# A nanobody against a bacterial phospholipase

The target is a bacterial phospholipase, or possibly one domain of it. The site considered here is a largely helical surface with an adjoining loop.

Target sequence: MNSYKYGIYLPESYNPAADKDWPLILFLHGAGEKGNNLELLKRQGLPKYLSARKDFPFVVAYPQCPRQAHWHPSLLNEWLEEVLTKVKADKTRLYLTGISMGGYGTWHWAAANPEKFAAILPICGGGEVNKAARLVHMPVWAFHGAKDDIVPLSETTDMVTAVRALGGNPKLTVYPDLRHDSWTVTYNNPAIYDWLLQHKRNGNEHT

The binder is a nanobody (VHH) of 113 residues, whose variable loops are CDR1, CDR2 and CDR3.

Starting sequence: DVQLQASGGGSVQAGGSLRLSCVASQNIVKSYMLGWYRQVPGSQRERVALIIKDKIEYAGSVEGRFTISRDNAKNSIYLQMNNLKPEDSAVYYCRAKSFRAYWGQGTQVTVSS

In silico complex, binder last:
């Protein structure tokens, strides 16, 4: 049973009656957007980027974490089950991204349920390196500011290093002059969306 | 909370050897990412050697000369440093990470030419 409030972005050409399933991005916000007011979700990250866009070629779903909680994979799974009843999503093209607390959420959820996602974009977060073996087949493109004084760069590089050492091929972009806001530049880069669309989950495989 | 105590540093002539030890206050589980790092004044810490599960990686500058190992019964991590060079002089730190990172206090290695 889903316990999150959430927003959904639909592309301008989205038609629930059409025989078309869409790629779906799941976005996890940071600690500053916790609460019970969905308008907070548009202040940062992908929902902010989308507020000025009409023809973005993904369905995007973005839950709101309650103030005294953190992202937890089991609750996110229940939320995702509800989202998939509400939109025509291509289940082979589910993508996960998040910023700060949501960057941690991205690493945690993908490690807990690697079979669900075609690719992930964790930004200025970190995870449990003892779970890195779960991600060796996951397409990962991680991002972090080198001067981040809220979440140290090592939180991302430890996860990337662990996944790589265990046989994965994660990508990493470090912004040499950025601090904690490494997501605004990232979401403004059209190459990340092209990269996501290169990946497709086909049963037990990633492409 | 895990506490790490590093030891084994000292002064040595170029070509010599040192063995660094790092003792953990709690059992270090096999899935921890374990490593040795070094730092010279004015620089960032750099990774020298890494263990995760059964995989070991070295920085290119030390490969073939340094060997990282672990002893789970003694809650210990080691760095055997052979054929030392003056550019290996640094403070060496051990590190253990699962979710949180834990650092040793550092041990000085000085290699004279």
């Amino acid at each position: 049973m889903n316990s999150y409030k959430y927003g959904i972005y639909l592309p301008e050409s989205y038609n629930p009656a059409a025989d078309k399933d869409w790629p779906l991005i799941l976005f996890l916000h940071g600690a500053g957007e916790k609460g019970n007011n969905l308008e907070l979700l548009k202040r940062q990250g992908l929902p902010k980027y989308l507020s000025a866009r009409k023809d973005f070629p993904f369905v995007v779903a973005y839950p709101q974490c309650p103030r005294q909680a953190h992202w937890h994979p089991s609750l996110l799974n229940e939320w995702l089950e509800e989202v998939l009843t509400k939109v025509k999503a291509d289940k082979t093209r589910l993508y996960l991204t998040g910023i700060s607390m949501g960057g941690y959420g991205t690493w945690h959820w993908a490690a807990a349920n690697p079979e669900k996602f075609a690719a992930i974009l964790p930004i200025c977060g970190g995870g449990e390196v003892n779970k890195a073996a779960r991600l060796v087949h996951m397409p990962v493109w991680a991002f972090h500011g080198a001067k981040d004084d809220i979440v140290p760069l090592s939180e991302t590089t430890d996860m990337v290093t662990a996944v790589r050492a265990l046989g994965g091929n994660p990508k990493l972009t470090v912004y040499p002059d950025l601090r904690h806001d490494s997501w605004t530049v990232t979401y403004n880069n059209p190459a990340i969306y092209d990269w996501l669309l290169q990946h497709k989950r086909n049963g037990n495989e990633h492409t | 909370d895990v506490q790490l105590q590093a030891s084994g540093g000292g002064s040595v002539q170029a070509g010599g050897s040192l063995r660094l030890s790092c003792v953990a206050s709690q059992n270090i589980v096999k899935s921890y990412m374990l490593g040795w790092y070094r730092q010279v004044p004015g620089s960032q810490r750099e990774r020298v050697a890494l263990i995760i599960k059964d995989k070991i990686e070295y920085a290119g500058s030390v490969e073939g000369r340094f060997t990282i190992s672990r002893d789970n019964a003694k809650n210990s991590i080691y760095l055997q440093m052979n054929n030392l060079k003056p550019e290996d002089s640094a403070v060496y730190y051990c590190r253990a990470k699962s979710f949180r990172a834990y650092w040793g206090q550092g041990t000085q290695v000085t290699v004279s030419s």

Numbering runs sequentially along each chain and follows no antibody scheme. On the target, G127, V129 and N130 lie in the loop, while the helical surface includes E155, D158, T161, A162, R164, A165 and L166.

All structures and outcomes here are computed predictions, and none is a laboratory measurement. Each candidate adds substitutions to the incumbent, the best design so far, and is compared with it.

## CDR3 and the target loop

The first candidate combines I56T in CDR2 with S98L in CDR3. I56 has no stable contact with the target, while S98 forms a backbone-to-backbone hydrogen bond with target V129. The candidate is predicted to bind more weakly and is set aside. L98 rests against target N130, the hydrogen bond is gone, and binder F99 loses its contact with target Y104. The bulkier leucine may displace CDR3, although I56T could also contribute.

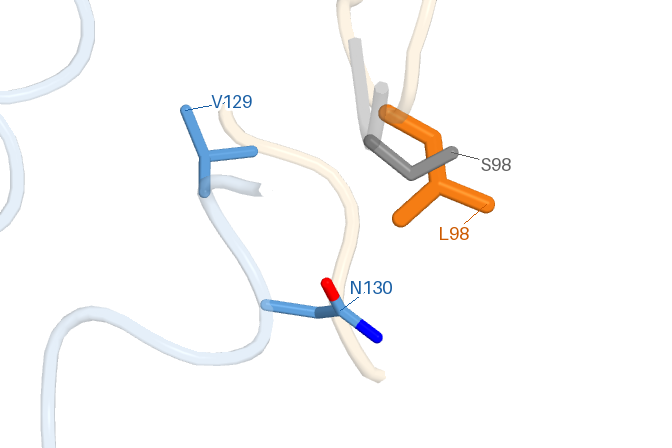
S98L beside target V129 and N130, with the old side chain in gray, the new one in orange and target residues in blue. These views use one predicted model apiece and draw its polar contacts as dashes; the description keeps to bonds found in a majority of the models.

Next come E57F and K97Q. Binder E57 lies against target A165; K97 touches target V129 and D158 and forms salt bridges with E155 and D158. Predicted affinity falls sharply, and no reliable bound arrangement emerges. Glutamine cannot supply the charge that pairs with those carboxylates, a plausible cause that cannot be separated from the new ring at 57.

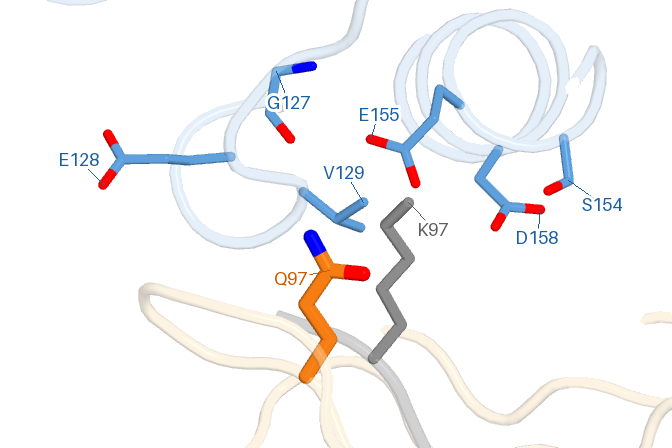
K97Q, with target V129, E155 and D158 among its neighbors.

K97N and S98Y together alter the lysine that pairs with target E155 and D158 and the serine whose backbone bonds to V129. The predicted effect is strongly negative. The nanobody cannot be placed with confidence, perhaps because a short, neutral asparagine leaves the acidic patch without one of its partners. Tyrosine may also crowd the target loop.

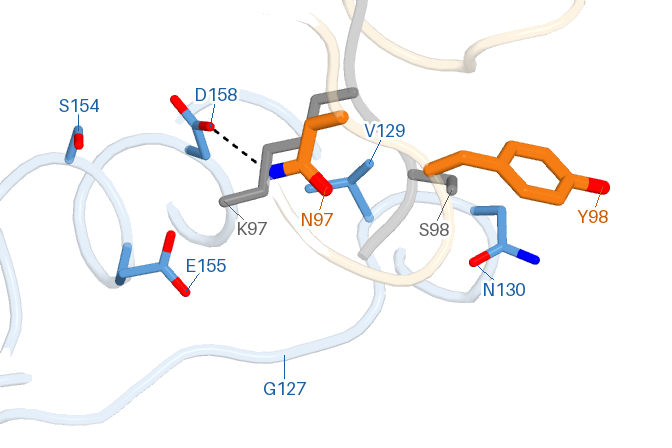
K97N and S98Y near target V129, N130, E155 and D158.

Another CDR3 candidate carries R95N and F99T. R95 forms a salt bridge with target D158, and F99 leans on target Y104 and E128. Computed binding goes down steeply, so the starting design remains the incumbent. There is no trustworthy structure to inspect, and the loss of a charge, of an aromatic ring or of both could be responsible.

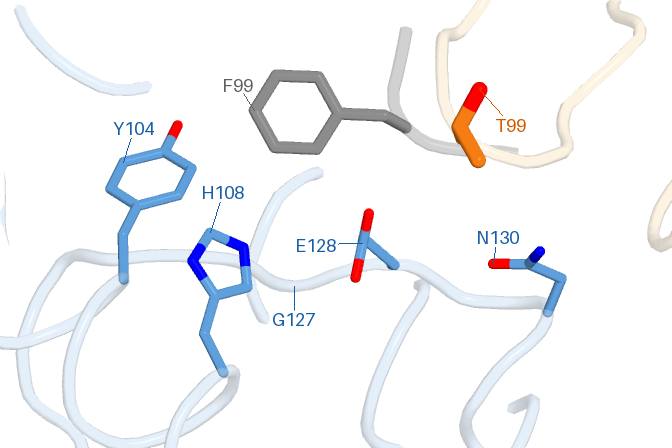
F99T with target Y104, H108 and E128.

## CDR1 and the rim of the site

S31K in CDR1 is paired with I56T. S31 only grazes target N130, and I56 has no lasting partner on the target. This candidate is predicted to bind more tightly, and both substitutions are carried forward. K31 still just brushes N130 and T56 makes no steady contact, but binder K55 now meets target A165. A small adjustment of CDR2 is one possible explanation. Since I56T also appears in the unsuccessful first candidate, and neither change is tested alone, the credit cannot be assigned.

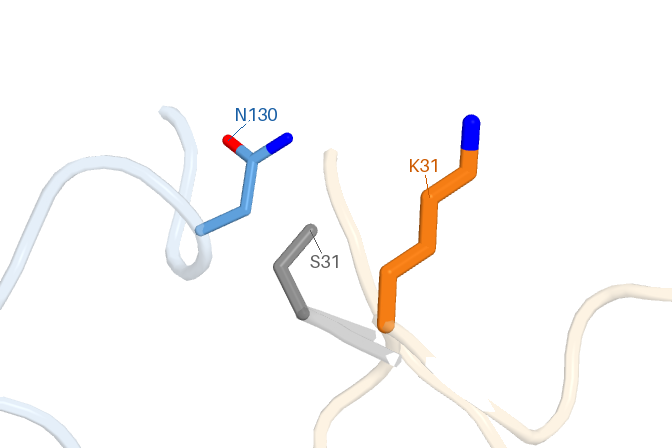
S31K beside target N130.

## CDR2, CDR3 and the helical face

I52V shortens a binder side chain that sits against target A162 and L166, while R95Q replaces the arginine paired with target D158. The pair is predicted to bind far worse and is dropped. The bound position is uncertain. Valine might fill the nonpolar patch less well, but the loss of charge at 95, shared with the R95N candidate, is at least as plausible a cause.

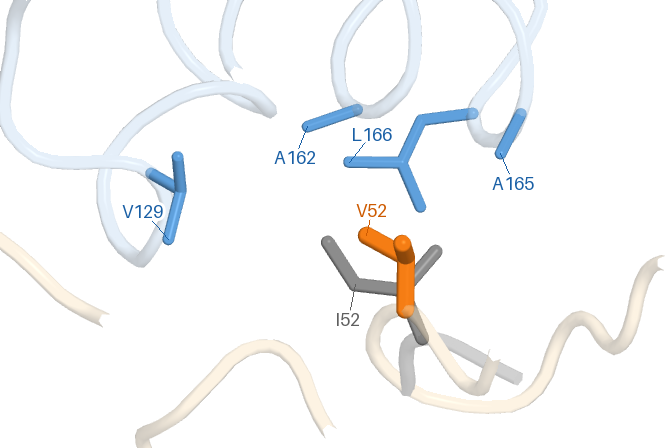
I52V facing target V129, A162, A165 and L166.

The next candidate replaces two lysines, through K53Q and K97R. K53 contacts target L166, and K97 lies against V129 while pairing with E155 and D158. Predicted affinity rises, making this the incumbent. Q53 retains the contact with L166. R97 preserves the lysine's packing and salt bridges and adds a hydrogen bond to the backbone of target G127, although binder F99 loses contact with Y104 and G127. Arginine's broad guanidinium group can donate hydrogen bonds in several directions, which probably suits a site where carboxylates sit near a backbone carbonyl. A contribution from Q53 remains possible.

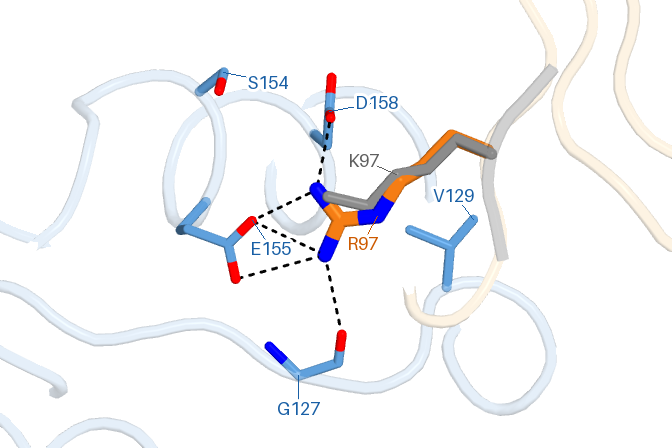
K97R among target G127, V129, E155 and D158.

L50S and E57T both fall in CDR2. L50 makes glancing contact with target T161 and A165, and in this incumbent E57 forms a salt bridge with target R164 as well as touching A165. Computed binding goes down, and neither change is kept. T57 still reaches A165 but has no salt bridge, while S50 skims only T161. The lost ion pair and the smaller nonpolar surface are both reasonable explanations.

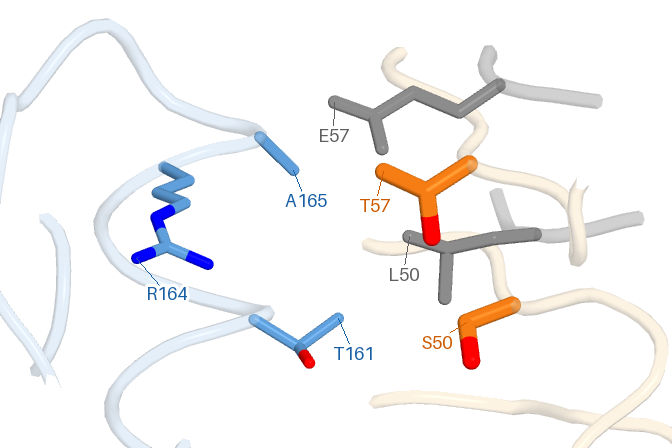
E57T and L50S opposite target T161, R164 and A165.

L50F enlarges the leucine that brushes target T161 and A165, and its companion I52T puts a hydroxyl where isoleucine meets A162 and L166. This design is predicted to bind much more weakly, with no dependable placement on the target. Threonine keeps the branching of isoleucine but may be too polar for that patch, or phenylalanine may be too large for the space beside the helix.

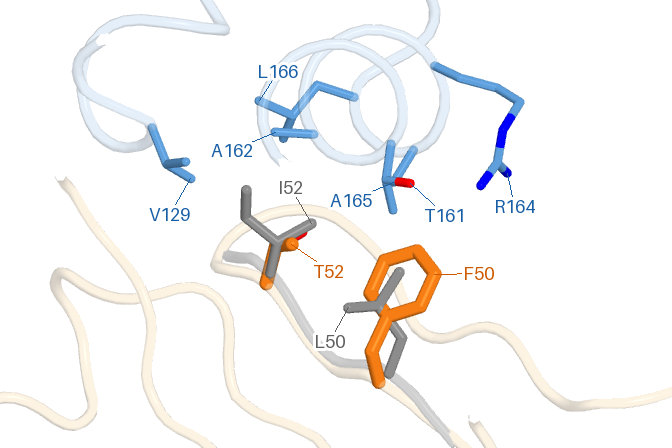
I52T and L50F, overlaid on the earlier design's pose, with target T161, A162, A165 and L166.

I52N changes the same partner of target A162 and L166, alongside R97K, which replaces the arginine engaging G127, V129, E155 and D158. The predicted effect is large and negative, and the geometry of the complex is unresolved. Lysine at 97 supports a defined interface in earlier incumbents, so suspicion falls mainly on a polar asparagine facing nonpolar side chains. Losing the bond to G127 may add to the cost.

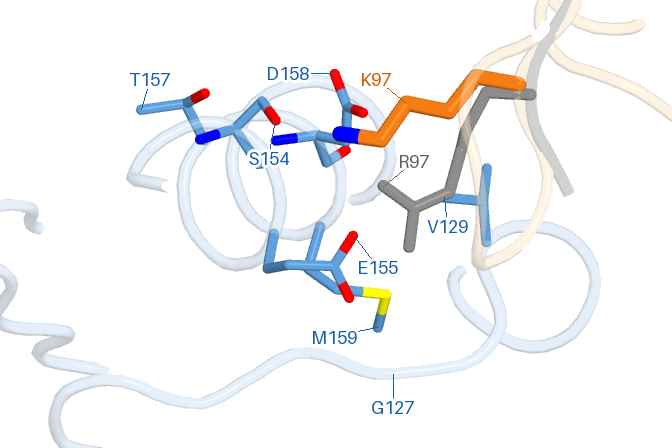
R97K, superimposed on the earlier design's pose, near target G127, E155 and D158.

## CDR1 behind the contact surface

K30E reverses a charge in CDR1, and Y32G removes an aromatic ring. Neither original residue is in steady contact with the target. Computed binding goes up, and the candidate becomes the incumbent. E30 and G32 make no steady contact either, and the backbone hydrogen bond between binder S98 and target V129 disappears. The contacts do not explain the gain, though they suggest that this hydrogen bond is dispensable.

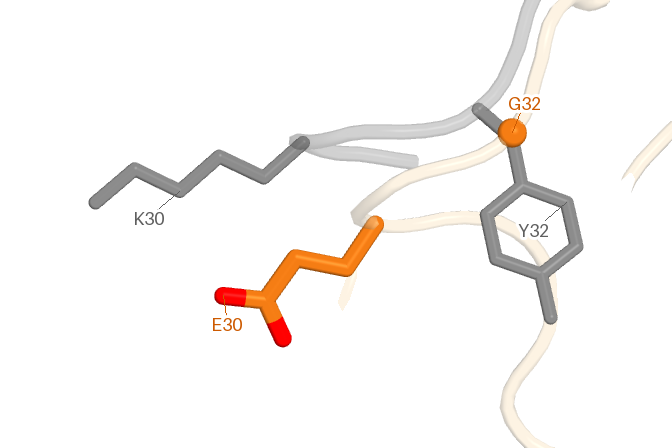
K30E and Y32G, with no target residue near enough to be drawn.

## Around target E155, D158 and R164

R97M and S98I place nonpolar side chains in CDR3. R97 bonds to the backbone of target G127 and pairs with E155 and D158, whereas S98 now only grazes V129. Predicted affinity falls a long way, leaving no credible model of the complex. Methionine is long enough to offer some packing but has no charge, which suggests that reach alone is insufficient. Isoleucine at 98 may be a further burden.

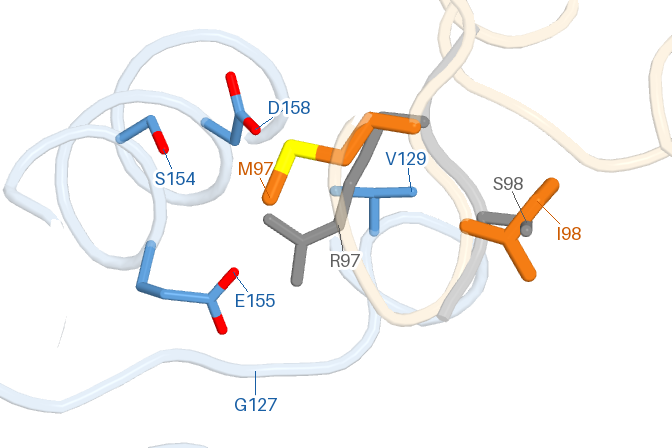
R97M and S98I, laid over the earlier design's pose, with target G127, V129, E155 and D158.

E57D shortens the binder acid that meets target R164 and A165, and R97P replaces the arginine lying between the target loop and the acidic patch. The candidate is predicted to bind far more weakly. No clear binding mode is found. Proline removes the charge and constrains the backbone, either of which could disrupt CDR3, and aspartate may reach R164 less easily.

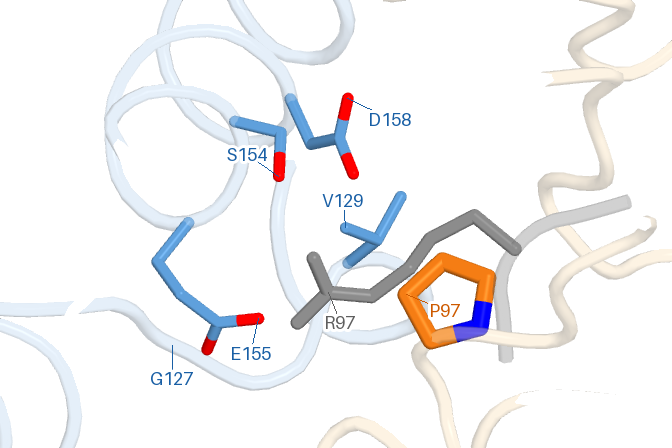
R97P beside target G127, V129, E155 and D158.

K55L and E57I exchange charged CDR2 residues for aliphatic ones. In the incumbent, K55 rests on target L166, and E57 pairs with R164 while touching A165. Computed binding goes down markedly, and the new contacts cannot be established. Loss of the salt bridge may contribute, but the E57T candidate loses it at a smaller cost, so K55L or the isoleucine itself may matter too.

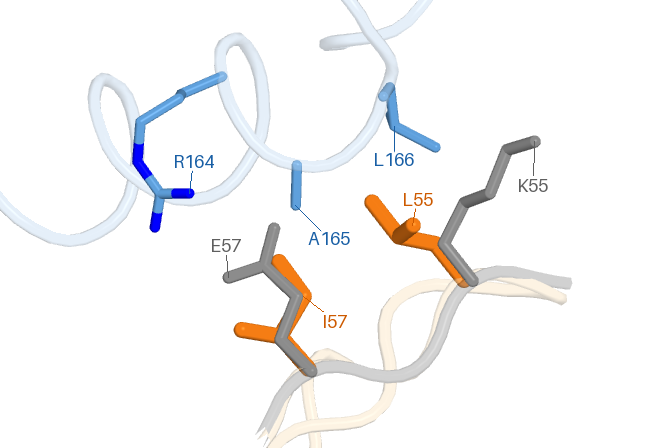
K55L and E57I, overlaid on the earlier design's pose, opposite target R164, A165 and L166.

E57R reverses the charge of the partner of target R164, while R95S replaces a partner of target D158. The predicted effect is strongly negative. Here the contacts can be read: R57 lies against target A165 and hydrogen-bonds to its backbone, but the salt bridge to R164 is gone, and S95 has no stable contact. Binder M33 also loses its contact with target T161. Binder R47 no longer sits near the like charge of R164, yet that relief and the new hydrogen bond apparently fail to offset the lost ion pairs.

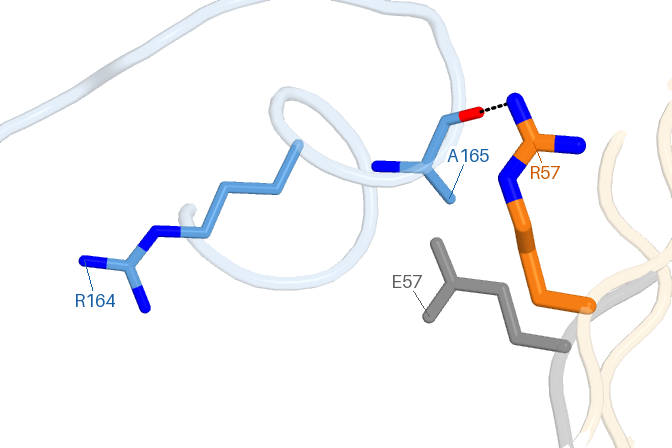
E57R with target R164 and A165.

R95N and R97G replace both CDR3 arginines that converge on target D158, the second of which also reaches G127, V129 and E155. This combination is predicted to bind much worse, without a settled position on the target. The likely reason is that the acidic patch loses its countercharges, and glycine may loosen the loop as well.

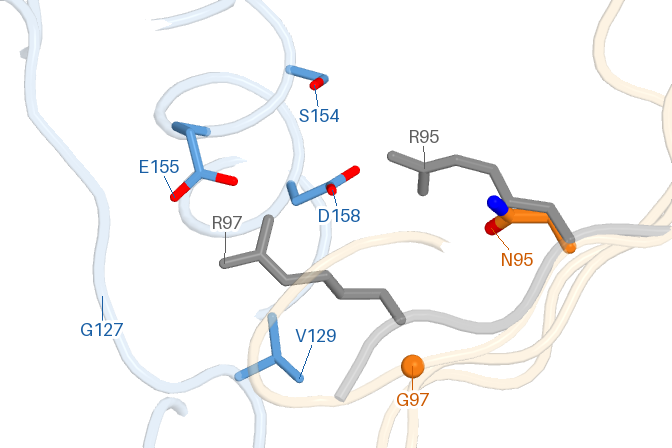
R97G and R95N, superimposed on the earlier design's pose, near target G127, E155 and D158.

L50W introduces a large ring where leucine lightly contacts target T161 and A165, and R95L replaces the arginine paired with D158. Predicted affinity falls steeply. With no reliable structure, the cause is open: tryptophan may crowd the helix, while leucine cannot pair with a carboxylate.

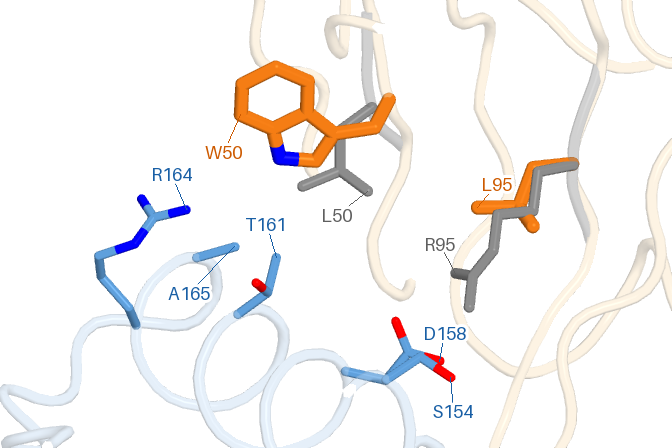
L50W and R95L, laid over the earlier design's pose, with target D158, T161 and A165.

Q53R adds a positive charge at a residue touching target L166, and R95V removes one facing D158. The candidate is predicted to bind far more weakly, and the incumbent stands. No convincing complex emerges even though the net charge is unchanged, which suggests that the location of a charge matters more than the total.

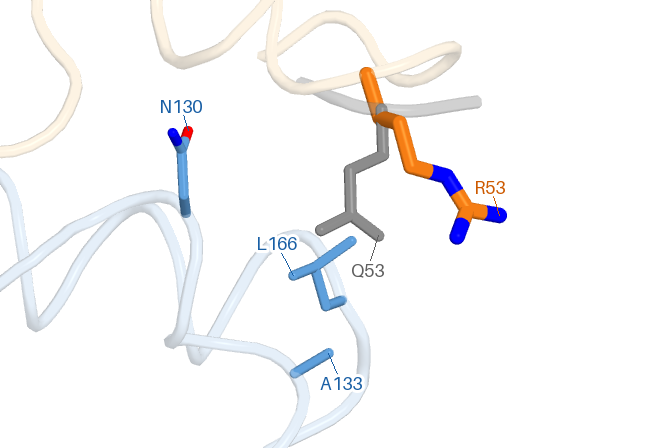
Q53R near target N130, A133 and L166.

## The interface as a whole

The best design overall is the incumbent established by K30E and Y32G, which also carries S31K, K53Q, I56T and K97R. It is predicted to bind much more tightly than the starting nanobody, and its interface is modelled with confidence.

Final sequence: DVQLQASGGGSVQAGGSLRLSCVASQNIVEKGMLGWYRQVPGSQRERVALIIQDKTEYAGSVEGRFTISRDNAKNSIYLQMNNLKPEDSAVYYCRARSFRAYWGQGTQVTVSS

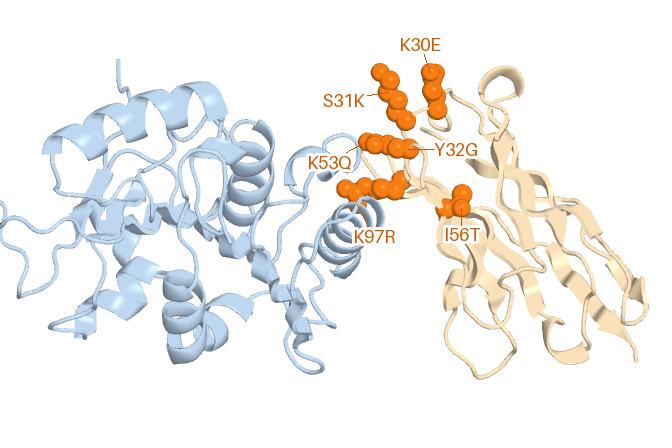
The final complex, with the target in pale blue, the binder in pale orange and side chains that differ from the start as orange spheres.

The predictions favor positive side chains at binder positions 95 and 97, facing the target's acidic patch. R95 pairs with D158, while R97 pairs with E155 and D158 and reaches the backbone of G127. Lysine can serve at 97, though arginine appears to fit more fully. Every candidate that neutralizes either position is predicted to bind far worse, always in company with a second substitution.

Further along the helix, the favored arrangement has binder I52 against nonpolar A162 and L166, and binder E57 opposite R164. Binder Q53 and K55 also touch L166. Binder M33 covers V129, D158, T161 and A162, and framework R47 sits near the like charge of R164, but neither is varied, so their preferences are unknown.

Beyond preserving the CDR3 charges, the predictions argue against smaller or polar residues at 52, replacement of E57 or L50, and bulky residues at 98, although each of these cautions rests on paired changes. Positions 30 to 32 and 56, which have little or no contact with the target, appear to offer the most room for variation.